Nanobody variants against acyl carrier protein

Target, acyl carrier protein from Enterobacteriaceae: MNTLKNILNDVFGISLSDIKDSSTLEELGLDSISIIEYQIETERAFNLKQGSLSFTNQDNFTSIMGKIKGVKNE

Starting nanobody, numbered sequentially rather than by an antibody scheme: EVQLVESGGGLVQPGGSLRLSCAASGGPLSTSNVGWFRQAPGKEREFVAAIFFKYGYLAYADSVKGRFTISADNSKNTAYLQMNSLKPEDTAVYYCAKQVRVTEYDWGQGTLVTVSS

Modelled complex:
Amino acid sequence: MNTLKNILNDVFGISLSDIKDSSTLEELGLDSISIIEYQIETERAFNLKQGSLSFTNQDNFTSIMGKIKGVKNE
Amino acid sequence: EVQLVESGGGLVQPGGSLRLSCAASGGPLSTSNVGWFRQAPGKEREFVAAIFFKYGYLAYADSVKGRFTISADNSKNTAYLQMNSLKPEDTAVYYCAKQVRVTEYDWGQGTLVTVSS
């Protein structure tokens, strides 16, 4: 969870105080290009193969953690 | 500020090909993410493809995967969109964009692509 929020701050400058646990990527202000960049940075932070995740604008931190767990168990 | 000029649009039959160019001036293309977007009449602008230079990564909308290829030639400061197997639903004004910050871009003027028999 903290890793995901830190990436938003470090890469996109989103204040940690503005991030709710239930916020979707769309609600955080990410567009198609930014969502893909967030996916790549998340893949790198969790040592996943590039392109192995599939983020959408409706993802939140809970659904993203589920996707990460799913890729690691494959 | 980087100025972007698209070219290569035109009328093509279904199944045909076109190559779009996006020439940049006023600064290097490769310093940030570069993308192609398109807007059909009466529709919102939609993402088509992007180059993430920092990661060496190319991304595509599902509707164009396998048919379109984004590329760049940094020595010419130019990005390209190769469009193959064109369909009538690809008809749109195609825009090149260089990302300035989250959801903020320098935009080109657009180039019209019409796919019709």

The structures here are computed, so every effect on binding is a prediction, not a measurement.

1. Which way does Y105F move binding relative to the starting design, the first incumbent? Result: Predicted binding deteriorates sharply. In CDR3, Y105 hydrogen-bonds to target D31 and rests against D31 and I33. Phenylalanine lacks the hydroxyl for that bond, which may matter here, though the variant yields no reliable pose to check. It is dropped.

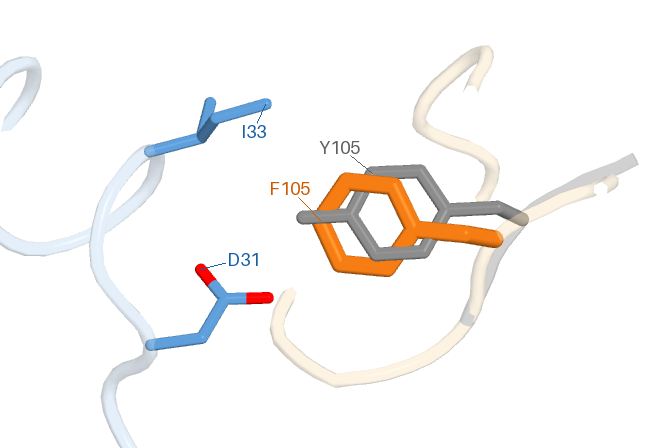
Y105F near target D31 and I33, with the old side chain gray, the new one orange and target residues blue. In every panel, a dashed line is a polar contact in that particular model; only those that persist from model to model count as bonds in the text.

2. Do V102F and Y105G leave binding better or worse? Result: Much worse, as modelled. CDR3's V102 touches target F12 and L30, but neither F102 nor G105 keeps a steady contact. Binder N33, F47 and A50 also lose target I33, while R101 gains a hydrogen bond to the target's F12 backbone. Either replacement could be responsible, and both are discarded.

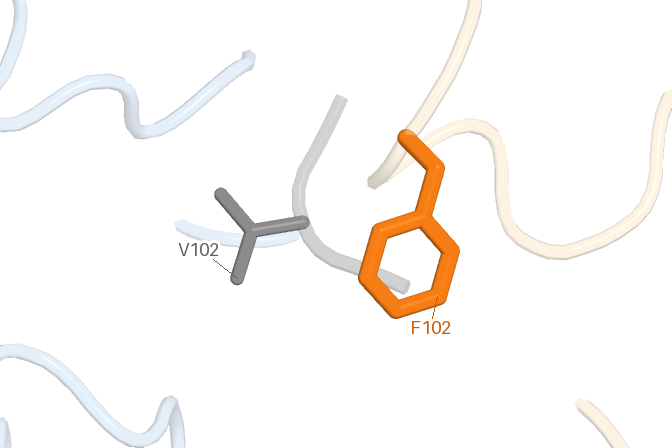
V102F, with the old binder laid onto the new pose and no target residue close enough to draw.

3. How would binding shift with F52N and T103G? Result: It would probably weaken greatly. F52 in CDR2 covers target I33, I36 and E37, and T103 in CDR3 touches target D31. Both replacements remove nonpolar surface, but no dependable pose emerges and their effects cannot be separated. The incumbent stays.

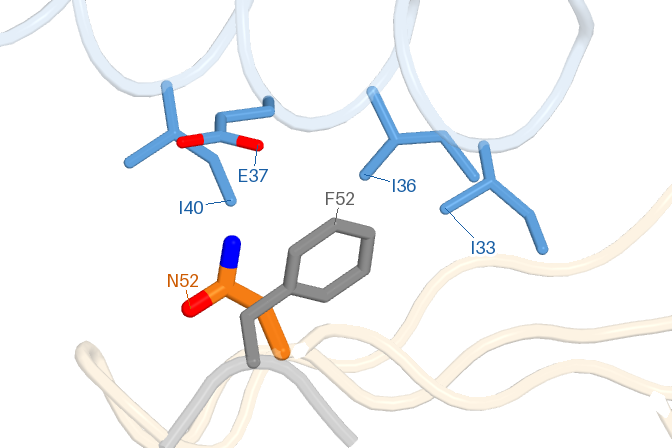
F52N beside target I33, I36, E37 and I40.

4. In what direction, if any, would Y55G move binding? Result: Steeply downward, by prediction. Y55 in CDR2 lies across target E37, I40, E41 and R44, hydrogen-bonding to both glutamates. Glycine only grazes E41 and R44, and binder contacts with target S32 and I33 thin out. Binder Y57 reaches target E41 and R44, and L58 bonds to Q50, apparently without compensating. Y55 stays.

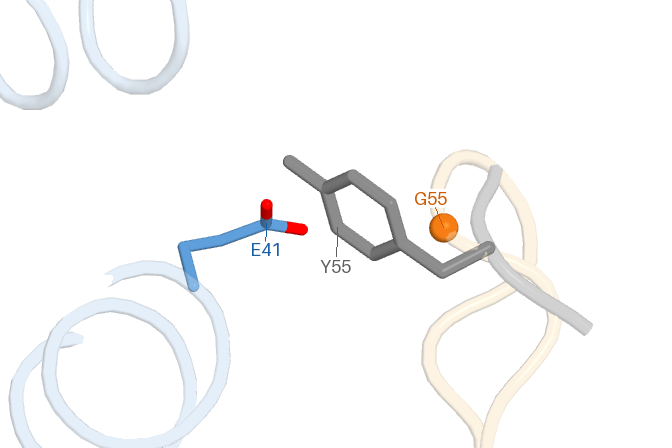
Y55G near target E41, with the old binder laid onto the new pose.

5. For the N33S and Y55N variant, how does binding change? Result: Predicted binding deteriorates badly, and the complex has no trustworthy pose. N33 in CDR1 touches target I33 and hydrogen-bonds to E37, as Y55 also does. Shorter side chains may fall short of that glutamate, though neither replacement is isolated. Both are dropped.

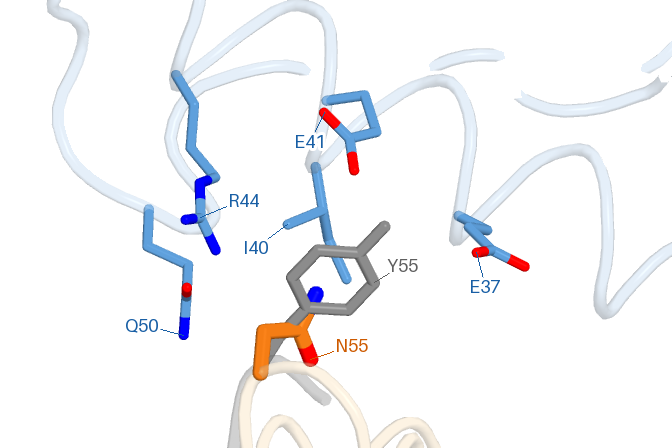
Y55N laid onto the earlier design's pose, beside target E37, I40, E41, R44 and Q50.

6. With Y55W and Y57N, is binding better or worse than the incumbent's? Result: Worse, in the model. W55 still covers target I40, E41 and R44 but loses the glutamate hydrogen bonds. Nearby in CDR2, N57 keeps target I40, gives up I36 and hydrogen-bonds to Q50. Binder N33 also leaves target I33. Ring bulk may replace only part of Y55's role, although N57 could contribute to the decline. Neither is kept.

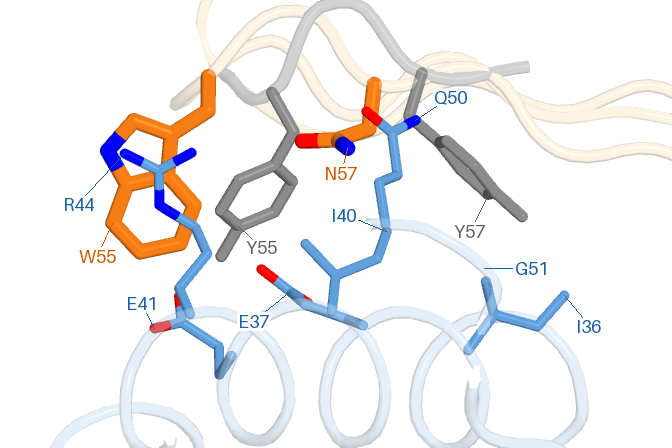
Y55W and Y57N among target I36, E37, I40, E41, R44 and Q50.

7. How would binding shift if the binder took on S32G and G56D? Result: It would probably stay about the same. Binder positions 32 in CDR1 and 56 in CDR2 have no steady target contact before or after, which fits the outcome. The incumbent stands.

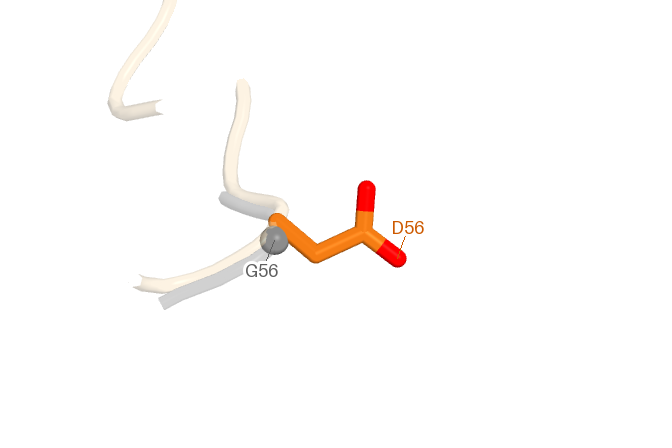
G56D, with no target residue near enough to draw.

8. Where would G56D and Y57V move binding? Result: Upward, by prediction. D56 makes no steady contact, while V57 retains tyrosine's contacts with target I40 and Q50 and releases I36. Because G56D appeared in a neutral pair, Y57V is the likelier contributor, though it is not tested alone. A compact nonpolar side chain may sit more easily beside I40. This variant becomes the incumbent.

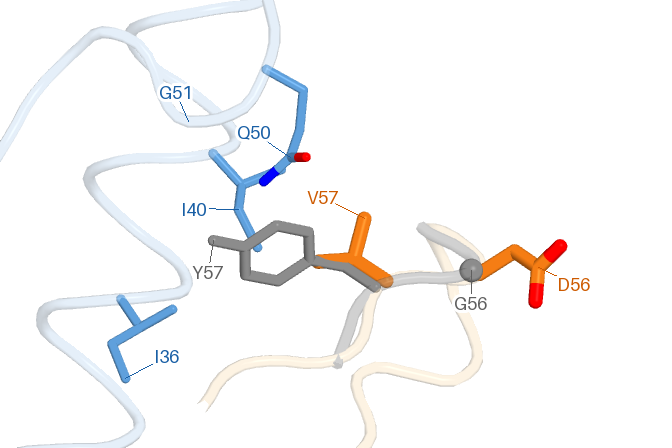
Y57V and G56D near target I36, I40, Q50 and G51.

9. For Y105F on this new incumbent, which way does binding change? Result: Predicted binding deteriorates sharply. F105 keeps target I33 but loses all contact with D31, including the hydrogen bond. A new bond from the binder's V102 backbone to target S34 seems a poor substitute for holding that aspartate. Y105 stays.

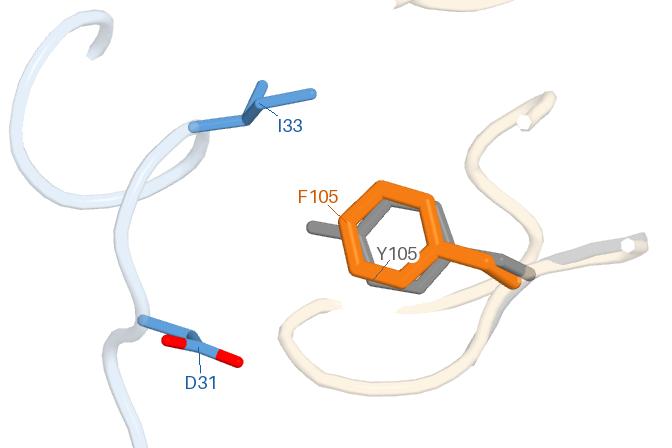
Y105F beside target D31 and I33.

10. Do A59P and T103V leave binding better or worse? Result: Far worse, as computed. P59 in CDR2 still touches target I36, and V103 still touches target D31. Elsewhere, binder N33 slips off target I33, V102 leaves L30, and Q99 loses its hydrogen bond to S34. Proline's rigidity or the missing threonine hydroxyl could be unsettling the fit. Both replacements are discarded.

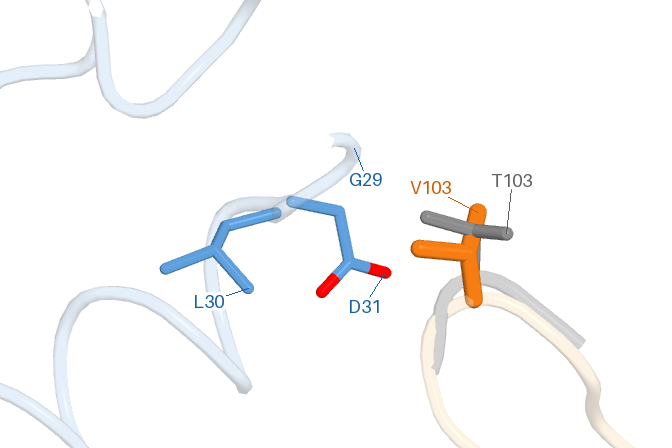
T103V near target G29, L30 and D31.

11. How would binding respond to F52K and V102L? Result: It would likely weaken greatly, with no credible pose remaining. Lysine puts a charge where F52 meets target I33, I36, E37 and I40, a mostly nonpolar surface. Leucine adds bulk where V102 meets target F12 and L30. Either could be the problem, and the incumbent stays.

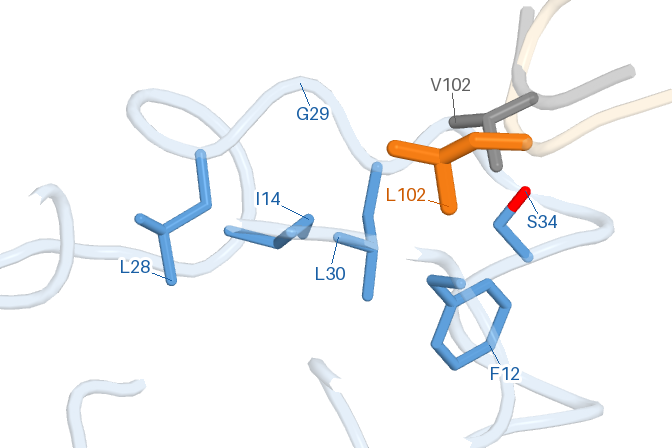
V102L near target F12, I14, L28, L30 and S34.

12. In what direction, if any, would S30N and T103N move binding? Result: Upward, in the model. Binder position 30 in CDR1 has no steady target contact either way. N103 keeps threonine's contact with target D31, hydrogen-bonds to the G29 backbone and bonds to D31 through its own backbone. Binder V102 also gains target S34. These loop bonds plausibly explain the gain, though S30N cannot be excluded. Both replacements join the incumbent.

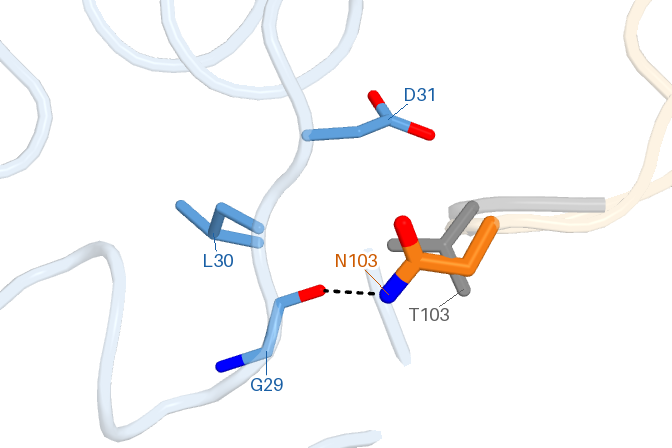
T103N beside target G29, L30 and D31.

13. For the Q99L variant, which way does binding go? Result: Predicted binding deteriorates markedly. Q99 in CDR3 hydrogen-bonds to target S34. Leucine cannot do so and makes no steady contact, and binder V102 loses S34 too. This spot appears to need a polar side chain, and Q99 stays.

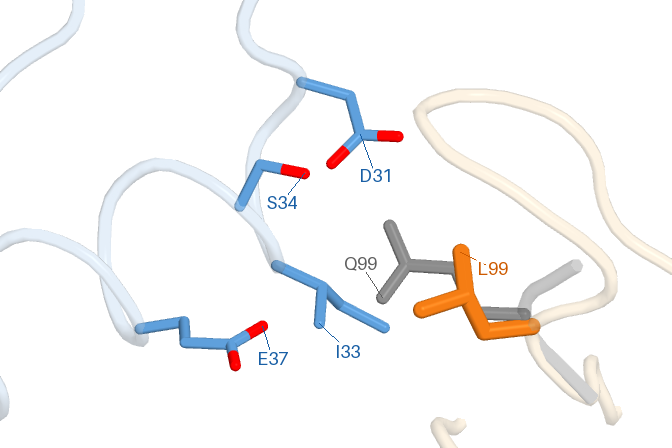
Q99L near target D31, I33, S34 and E37.

14. Does Y55R leave binding better or worse than the incumbent's? Result: Much worse, by prediction. R55 forms salt bridges with target E37 and E41 and keeps a backbone hydrogen bond to R44. However, it loses tyrosine's close fit against I40 and R44, and binder K54 loses its salt bridge to E41. Added charge seems unable to replace a ring with a hydroxyl, so Y55 stays.

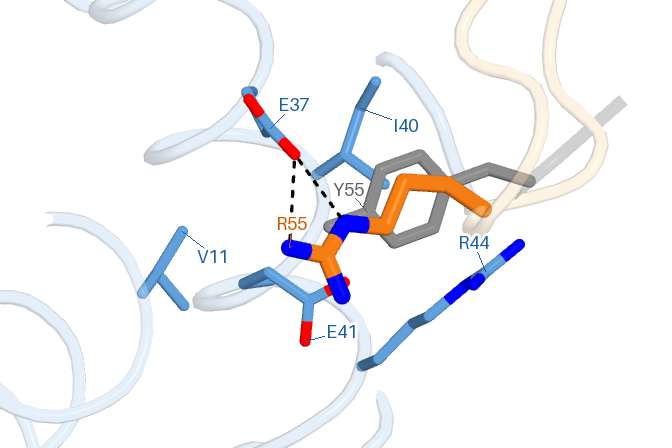
Y55R among target E37, I40, E41 and R44.

15. How would binding shift with N33L? Result: It would likely weaken a great deal. Binder L33 still touches target I33 but cannot hydrogen-bond to E37. Binder F47 loses target S32, A50 loses I33, and the bond to S34 passes from binder Q99 to N103. Asparagine's amide probably helps seat the target helix, and it is retained.

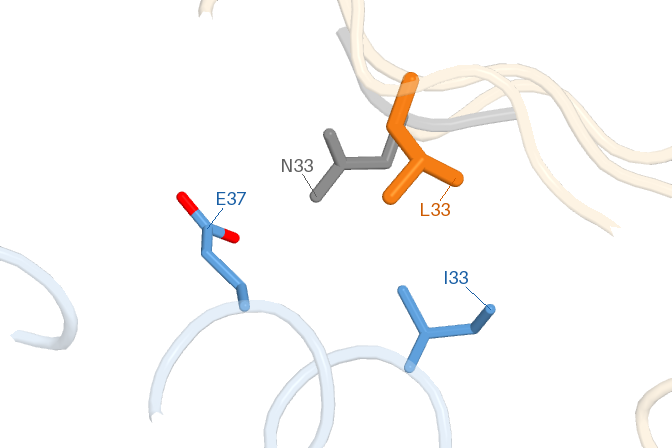
Binder N33L beside target I33 and E37.

16. Where would Y105F move binding on the present incumbent? Result: Upward, as modelled. F105 loses the hydroxyl's bond but stays against target D31 and I33. Binder Q99 now hydrogen-bonds to D31, and N103 keeps its backbone bond there despite looser side-chain contact. The incumbents on which Y105F fares badly lack N30 and N103, so the hydroxyl may be dispensable only once other groups hold D31. This variant becomes the incumbent.

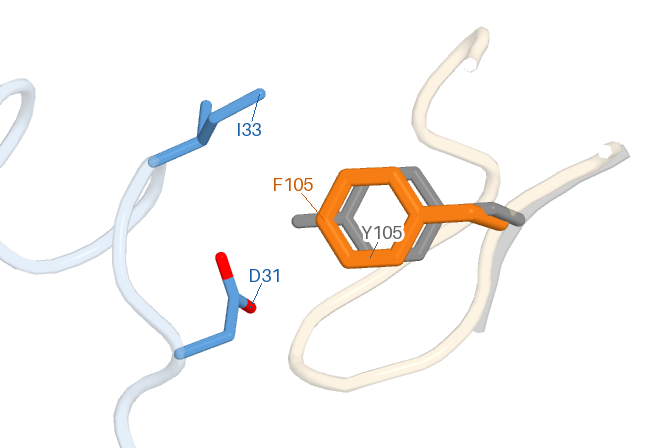
Y105F next to target D31 and I33.

17. For the V57Y and F105Y variant, how does binding change? Result: Predicted binding deteriorates sharply. Y57 regains target I36, and Y105 regains its hydrogen bond to target D31, while binder Q99 loses its own. Contacts alone do not explain so large a drop, and the two reversions are not separated. Neither is kept.

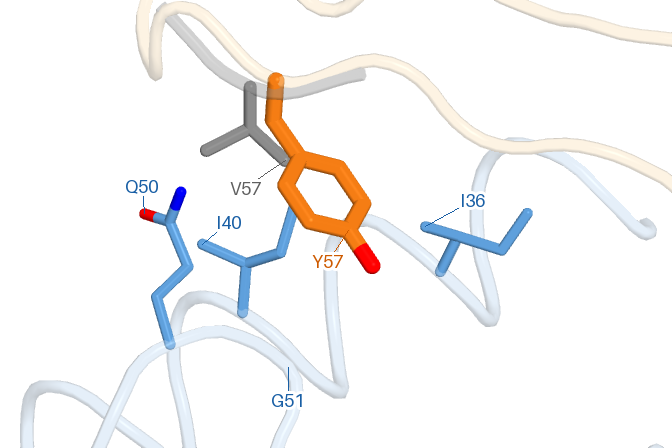
V57Y near target I36, I40, Q50 and G51.

The best design is variant 16, which carries S30N, G56D, Y57V, T103N and Y105F. It is predicted to bind far better than the start, with a confidently modelled interface.

Final sequence: EVQLVESGGGLVQPGGSLRLSCAASGGPLNTSNVGWFRQAPGKEREFVAAIFFKYDVLAYADSVKGRFTISADNSKNTAYLQMNSLKPEDTAVYYCAKQVRVNEFDWGQGTLVTVSS

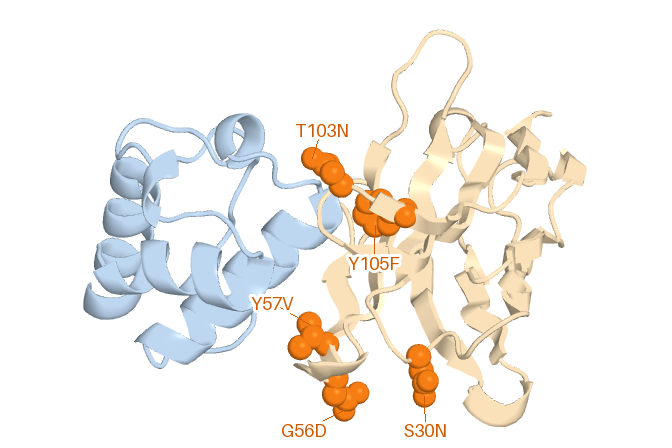
The final complex, with the target pale blue, the binder pale orange and side chains that differ from the start as orange spheres.

The predictions favor nonpolar cover for the target helix bearing I33, I36 and I40, supplied by binder F37, F47, A50, F52, A59 and F105, with a compact valine at 57. Target E37 and E41 suit polar partners: binder N33, K54 and especially Y55, whose ring also covers target I40 and R44. In CDR3, the models favor a small nonpolar V102 against target F12 and L30, and amides at 99 and 103 to hydrogen-bond with target G29, D31 and S34.

They argue against leucine at binder 33 or 99 and against replacing Y55, even with a residue that offers salt bridges. Variants with a polar residue at 52 or a larger one at 102 also fare poorly, though always alongside another replacement. Phenylalanine at 105 is favored only where other binder groups hydrogen-bond to target D31.